# Designing a minibinder for a bacterial protein-tyrosine-phosphatase

The target is a protein-tyrosine-phosphatase from the Terrabacteria group, and the sequence used may be just one domain of it. The binding site lies toward its C-terminal end, on helical surfaces of mixed charged and hydrophobic residues and on the tail that follows them.

Target sequence: MKPTVTSESSPLEVDFLTSDLLGRPGQIAMTMAPGKQDEEAEIIWKRDLQADLKRLREYYGINHLICLLEDEELHQLGIPELLRQAPAHGLITEHFPIADEGLPDSMAAFSALVERVVAALSAGKTVLIHCKGGRGRTGMLAAACLVKLGYSPEAAIAKVRQIRSGALSTVIKQDYVFRFYHASQPALTQDL

Starting minibinder, 87 residues: MSEESSEKFKKKIDKIKGKVKASARIAVEDIKEAIETGEEDPLELLKEFKKVMEERFKEYSKNPNYKLLAKRLKKLLKIIEEILKEQ

All structures here, and all verdicts on what a change does to binding, are computed rather than measured. Each trial alters the best design so far, called the reference, and is compared with it. Changes carry forward only when the variant becomes the new reference.

## Binder helices 2 and 4 and the target's tail

Trial 1. What do K19E and I26L do to the starting design?

Prediction: The variant comes out behind. Binder position 19 makes no lasting target contact as either lysine or glutamate. Binder Leu26 rests against target Glu154 and Ile157, as Ile26 does, and also reaches Phe178. Meanwhile, binder Glu29 ends up near target Glu154. Repulsion between these two acids may outweigh the added packing, though the effects of the two changes cannot be separated.

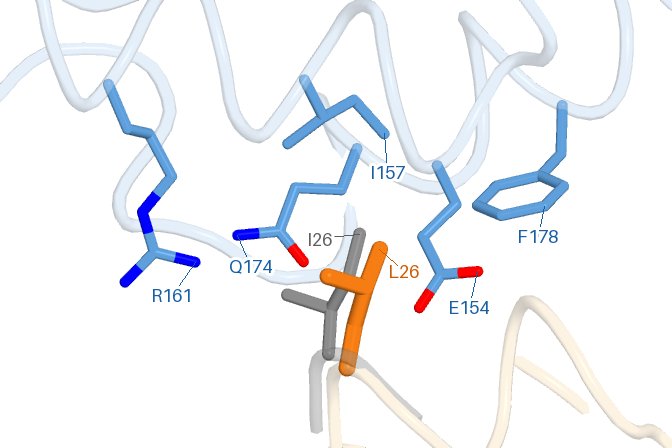
I26L beside target Glu154, Ile157, Arg161, Gln174 and Phe178, with the old side chain gray, the new one orange and target residues blue. These views use one predicted model apiece and draw its polar contacts as dashes; the text goes by what most predictions agree on, which may be fewer bonds.

Trial 2. How does the design fare with A22Y and L73M?

Prediction: Predicted binding is much weaker, and the binder can no longer be placed reliably. In the reference, binder Ala22 lies against target Phe178 and forms a backbone hydrogen bond to Asp191, while binder Leu73 meets Leu192 at the tip of the target's tail. A tyrosine ring may not fit where a methyl group does, but the methionine could also contribute.

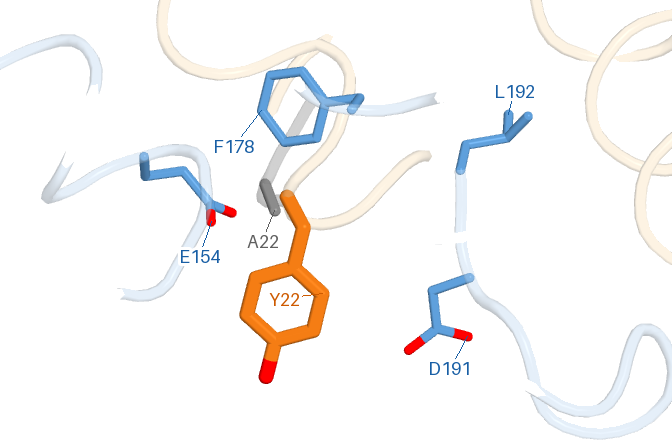
A22Y with target Glu154, Phe178, Asp191 and Leu192.

Trial 3. What follows from combining R25S, I26A, Y66L and L69Q?

Prediction: The set is expected to reduce affinity sharply, and no dependable bound arrangement emerges. On the reference's helix 2, Arg25 forms a salt bridge with target Glu154, and Ile26 covers target Glu154 and Ile157. Binder Tyr66, in a loop, and Leu69, on helix 4, both lean on target His182. Removing a charge and so much packing surface at once probably weakens several supports.

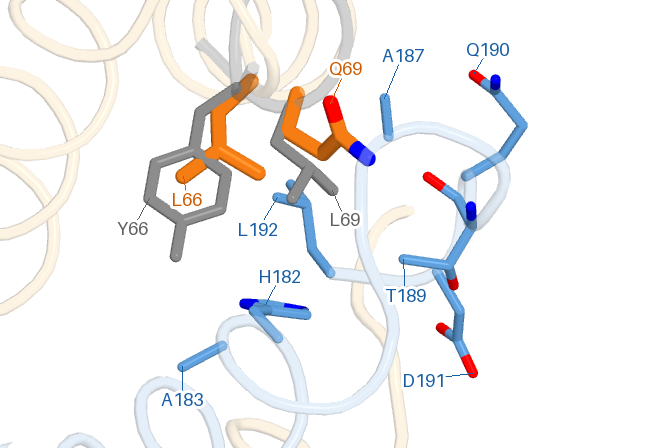
L69Q and Y66L, laid onto the earlier design's pose, near target His182, Ala187, Gln190 and Leu192.

Trial 4. What is the effect of L68I and L69V on helix 4?

Prediction: This variant falls far behind, with its position on the target uncertain. In the reference, binder Leu68 touches target Gln190, and binder Leu69 spans target His182, Gln190 and Leu192. Both replacements remain hydrophobic, but they branch close to the backbone and suit a helix less well than leucine. That, or valine's shorter reach, may explain the loss.

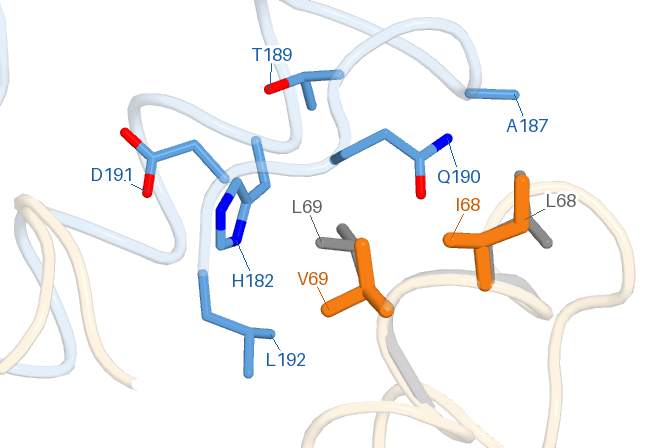
L69V and L68I, laid onto the earlier design's pose, near target His182, Gln190, Asp191 and Leu192.

Trial 5. How does the complex respond to S23Y with L69S?

Prediction: The pair is predicted to destabilize it greatly. Binder Ser23 sits against target Phe178 and Leu192, hydrogen bonding to the latter's backbone, whereas Tyr23 keeps only Phe178. Binder Ser69 merely grazes target Leu192, giving up leucine's broader packing. Binder Tyr60 also loses target His182, and binder Arg72 loses target Leu192. The likely cause is a looser hold on the tail and the helix before it.

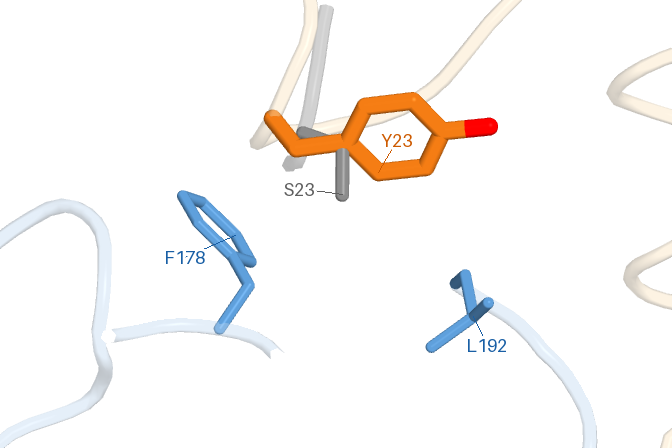
S23Y with target Phe178 and Leu192.

## Around target Asp175 and Phe178

Trial 6. What does S23D do on its own?

Prediction: Predicted binding is stronger, and this variant becomes the reference. Binder Asp23 stays against target Phe178, but gives up serine's packing and hydrogen bonds with target Leu192 and sits near the like charge of target Asp175. These contacts do not explain the gain. They do suggest that the hydrogen bonds to the tail are dispensable.

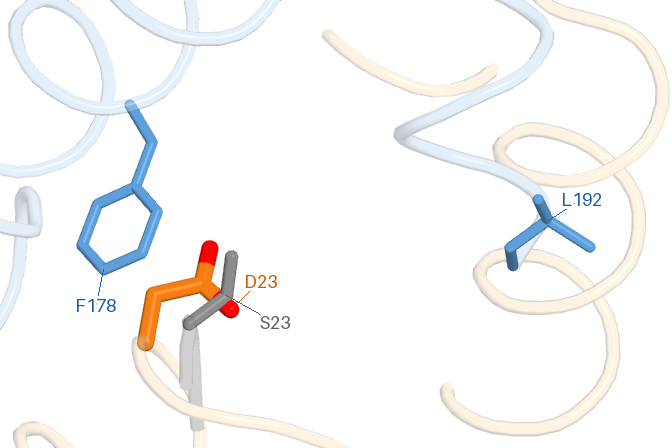
S23D with target Phe178 and Leu192.

Trial 7. Where do A22E, D30A, R56K and L69K leave the design?

Prediction: It comes out far behind and has no trustworthy placement. The reference has salt bridges from binder Asp30 to target Arg161 and from binder Arg56 to target Asp175. Alanine cannot form the first, and lysine offers different geometry for the second. The other changes put charges where binder Ala22 and Leu69 meet target Phe178 and His182, respectively. Any of these could matter.

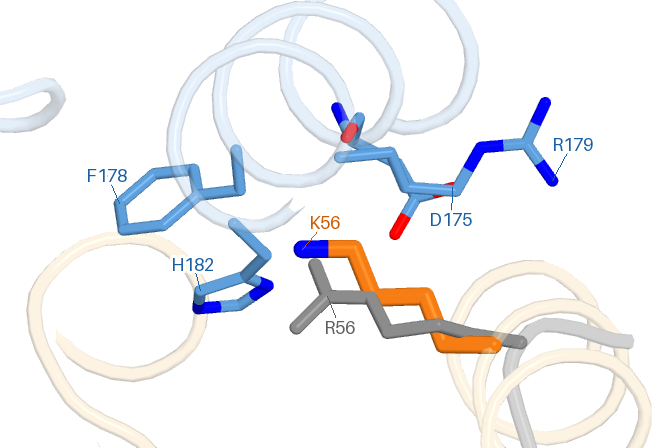
R56K, laid onto the earlier design's pose, with target Asp175, Phe178, Arg179 and His182.

Trial 8. How do K19E and I26L behave now that the binder carries Asp23?

Prediction: They are expected to reduce affinity greatly. Binder position 19 again has no consistent partner. In this reference, Ile26 reaches target Phe178 as well as Glu154 and Ile157, and Leu26 loses the Phe178 contact. Since the same pair gains that contact in trial 1 and still falls behind, this packing alone cannot account for both results.

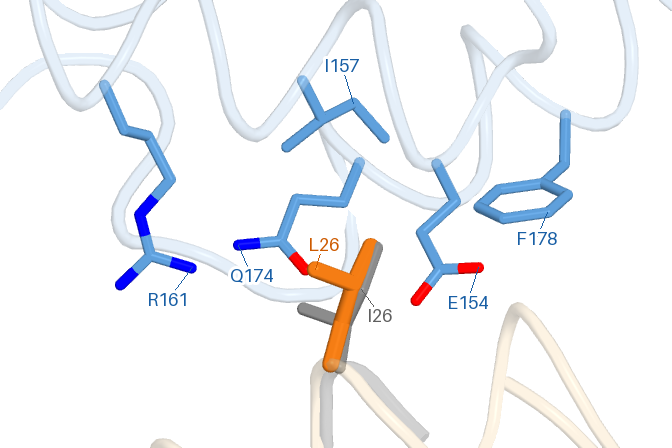
I26L with target Glu154, Ile157, Arg161, Gln174 and Phe178.

Trial 9. What happens when K19E is paired with L68K?

Prediction: Predicted binding is far weaker. Binder position 19 remains unengaged, and Lys68 loses the faint contact that Leu68 has with target Asp191. Binder Tyr60 also comes away from target Arg179. These modest differences do not readily explain so large a drop.

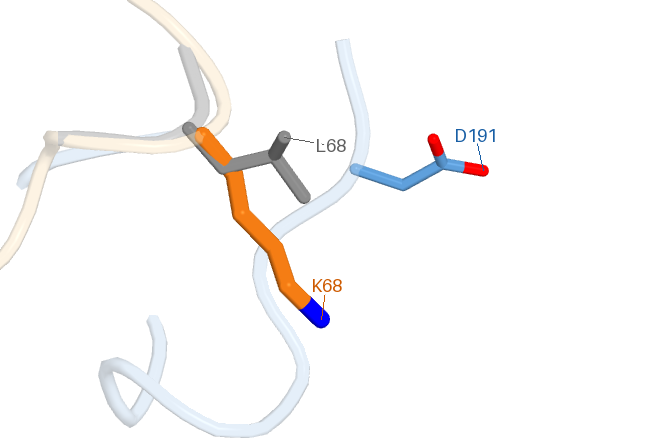
L68K with target Asp191.

## Binder helix 3 and the patch at target Val171

Trial 10. What comes of V52L together with L69R?

Prediction: The changes are predicted to destabilize the complex severely, leaving the binding mode unresolved. In the reference, binder Val52 nestles against target Val171, Ile172 and Asp175, and binder Leu69 against target His182. Leucine's shape may fit the first patch poorly, or a long, charged arginine may be a poor substitute at the second.

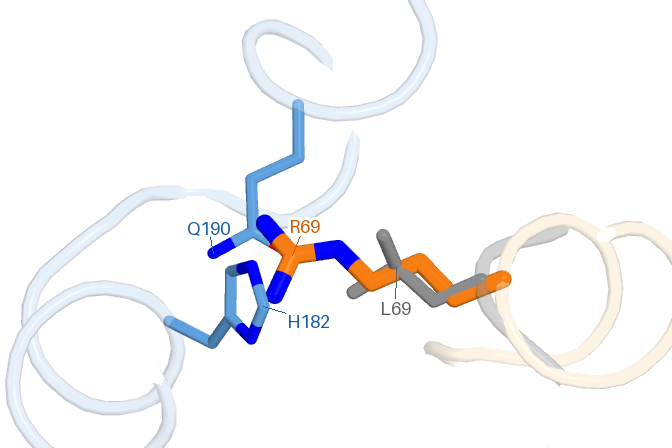
L69R, laid onto the earlier design's pose, with target His182 and Gln190.

Trial 11. What comes of E29L together with V52I?

Prediction: The pair is expected to enhance affinity, and both changes enter the reference. Binder Ile52 keeps valine's target partners, Val171, Ile172 and Asp175, and binder Glu48 now also touches target Val171. Isoleucine may fill this patch more fully while retaining valine's branching. Binder position 29 has no stable contact before or after, but removing its negative charge could help too, so neither change gets sole credit.

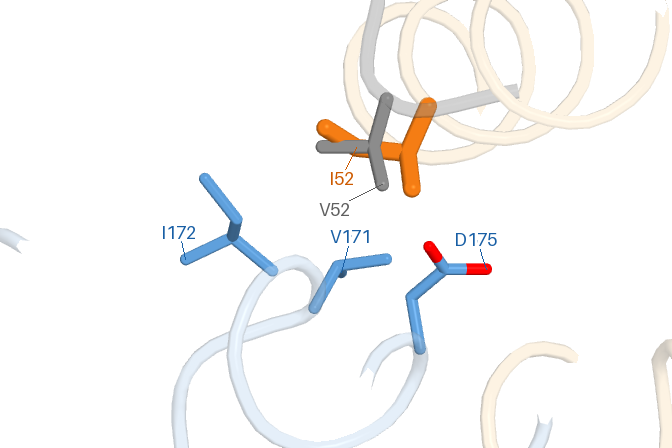
V52I with target Val171, Ile172 and Asp175.

## Binder helix 2 and the target face from Asp175 to His182

Trial 12. What does the charge reversal D23R do alone?

Prediction: The variant comes out far behind. Binder Asp23 only brushes target Phe178 in this reference, whereas Arg23 forms a salt bridge with target Asp175 and lies against Phe178 and Leu192. Binder Ala22 also settles onto target Phe178. On helix 3, however, binder Arg56 leaves target Phe178 and sits near the positive target Arg179, and binder Tyr60 loses its packing with target Arg179 and His182. The local gain seems to be outweighed by disruption of the neighboring helix's contacts.

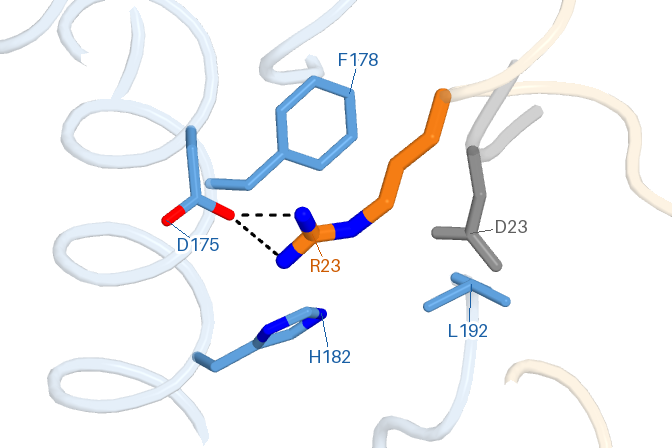
D23R with target Asp175, Phe178, His182 and Leu192.

Trial 13. How does the design fare with A22G, E40G, I52V and L69I?

Prediction: Predicted binding is much weaker, with no convincing bound arrangement. In the reference, binder Ala22 lightly touches target Glu154 and Phe178, binder Ile52 covers the target's Val171 patch, and binder Leu69 meets target His182. Binder Glu40, in a loop, has no regular partner. Glycine may loosen helix 2, while the changes at 52 and 69 shrink or reshape packing side chains, but their shares of the loss are unknown.

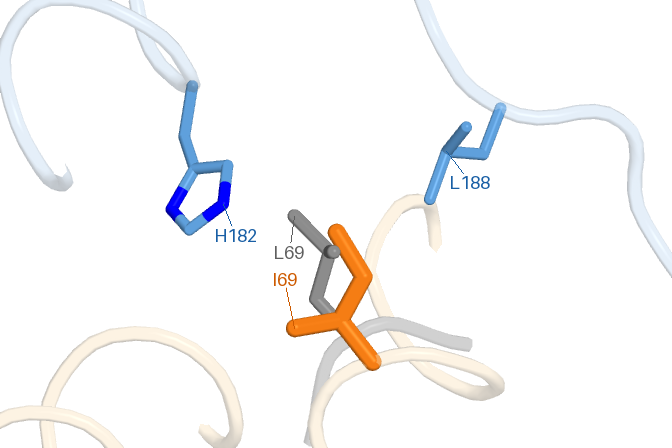
L69I, laid onto the earlier design's pose, with target His182 and Leu188.

Trial 14. What is the combined effect of E4K, K19E, D23R and L68K?

Prediction: The set is predicted to stabilize the complex, and all four changes carry forward. Unlike the unengaged Lys19, binder Glu19 lies against target Phe178 and His182 and hydrogen bonds to the histidine. Binder Arg23 replaces aspartate's glancing contact with packing against target Phe178 and a salt bridge to Asp175. Binder Ala22 and Ile26 also close onto target Phe178. Binder Lys4, on helix 1, makes no lasting contact, and Lys68 only skims the target's tail.

Helix 3 pays a price, as binder Ile52, Arg56 and Tyr60 lose packing with target Ile172, Phe178 and Arg179, respectively. Three of these changes appear in earlier losing variants, so context matters. Perhaps binder Arg23, one helical turn from Glu19, helps position the glutamate, though the trial does not isolate this pair.

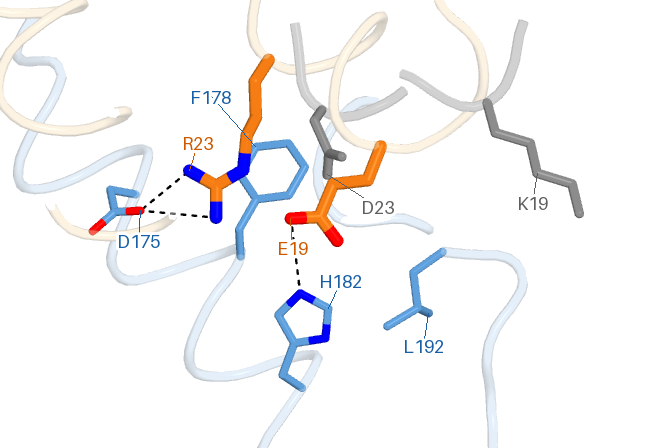
D23R and K19E with target Asp175, Phe178, His182 and Leu192.

Trial 15. What does R23V do in this setting?

Prediction: It is expected to reduce affinity sharply, and the binder's placement becomes uncertain. Valine cannot reproduce the salt bridge from binder Arg23 to target Asp175, and it offers a shorter chain to target Phe178. As the only change, it shows that this reference depends on the residue at position 23, plausibly for both charge and reach.

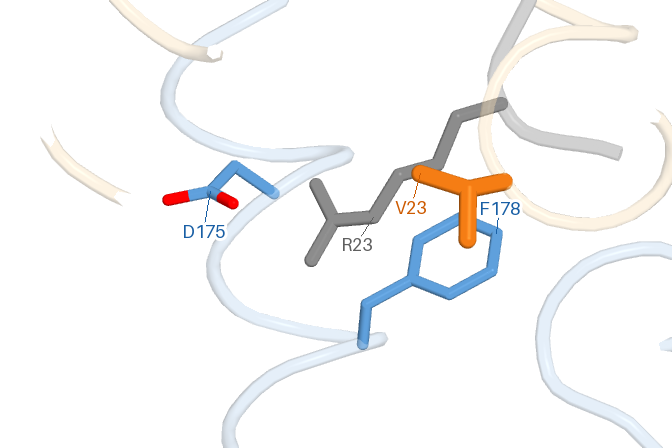
R23V, laid onto the earlier design's pose, with target Asp175 and Phe178.

## The whole interface

The best design is the one from trial 14, which comes out far ahead of the start in the prediction and has a confidently modelled interface. Relative to the start, it carries E4K, K19E, S23R, E29L, V52I and L68K.

Final sequence: MSEKSSEKFKKKIDKIKGEVKARARIAVLDIKEAIETGEEDPLELLKEFKKIMEERFKEYSKNPNYKKLAKRLKKLLKIIEEILKEQ

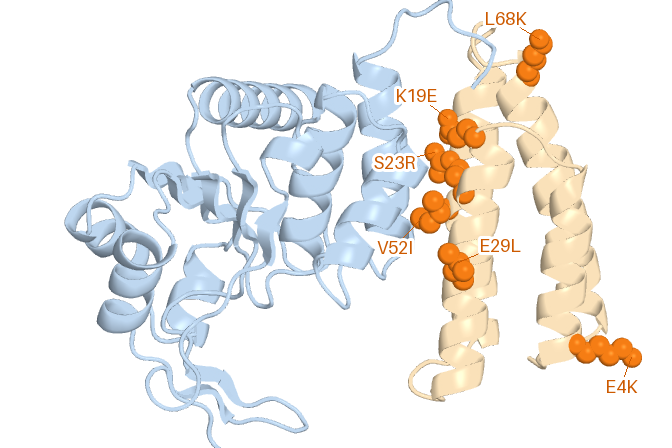
The final complex, with the target pale blue, the binder pale orange and side chains that differ from the start as orange spheres.

The predictions favor a binder whose helix 2 surrounds target Phe178 with a small Ala22, a branched hydrophobic Ile26 and the long side chains of Glu19 and Arg23. Polar contacts frame this packing: binder Glu19 pairs with target His182, binder Arg23 and Arg56 with target Asp175, binder Arg25 with target Glu154, and binder Asp30 with target Arg161 and Gln174. On helix 3, hydrophobic Ile52 joins Glu48 and Phe49 in covering target Val171. In the following binder loop, Asn65 meets target Ala187 and aromatic Tyr66 meets target His182.

Binder Glu19 and Arg23 are favored only in the combination that includes both, with Lys4 and Lys68. Without those companions, aspartate does better than arginine at 23. The predictions disfavor trading Arg23 for valine and, with the caution due to grouped changes, replacing binder Ala22 or Ile26 or removing the flanking salt bridges. They also favor keeping binder Leu69: although it is not among the final contacts, every variant that replaces it, always alongside other changes, falls far behind.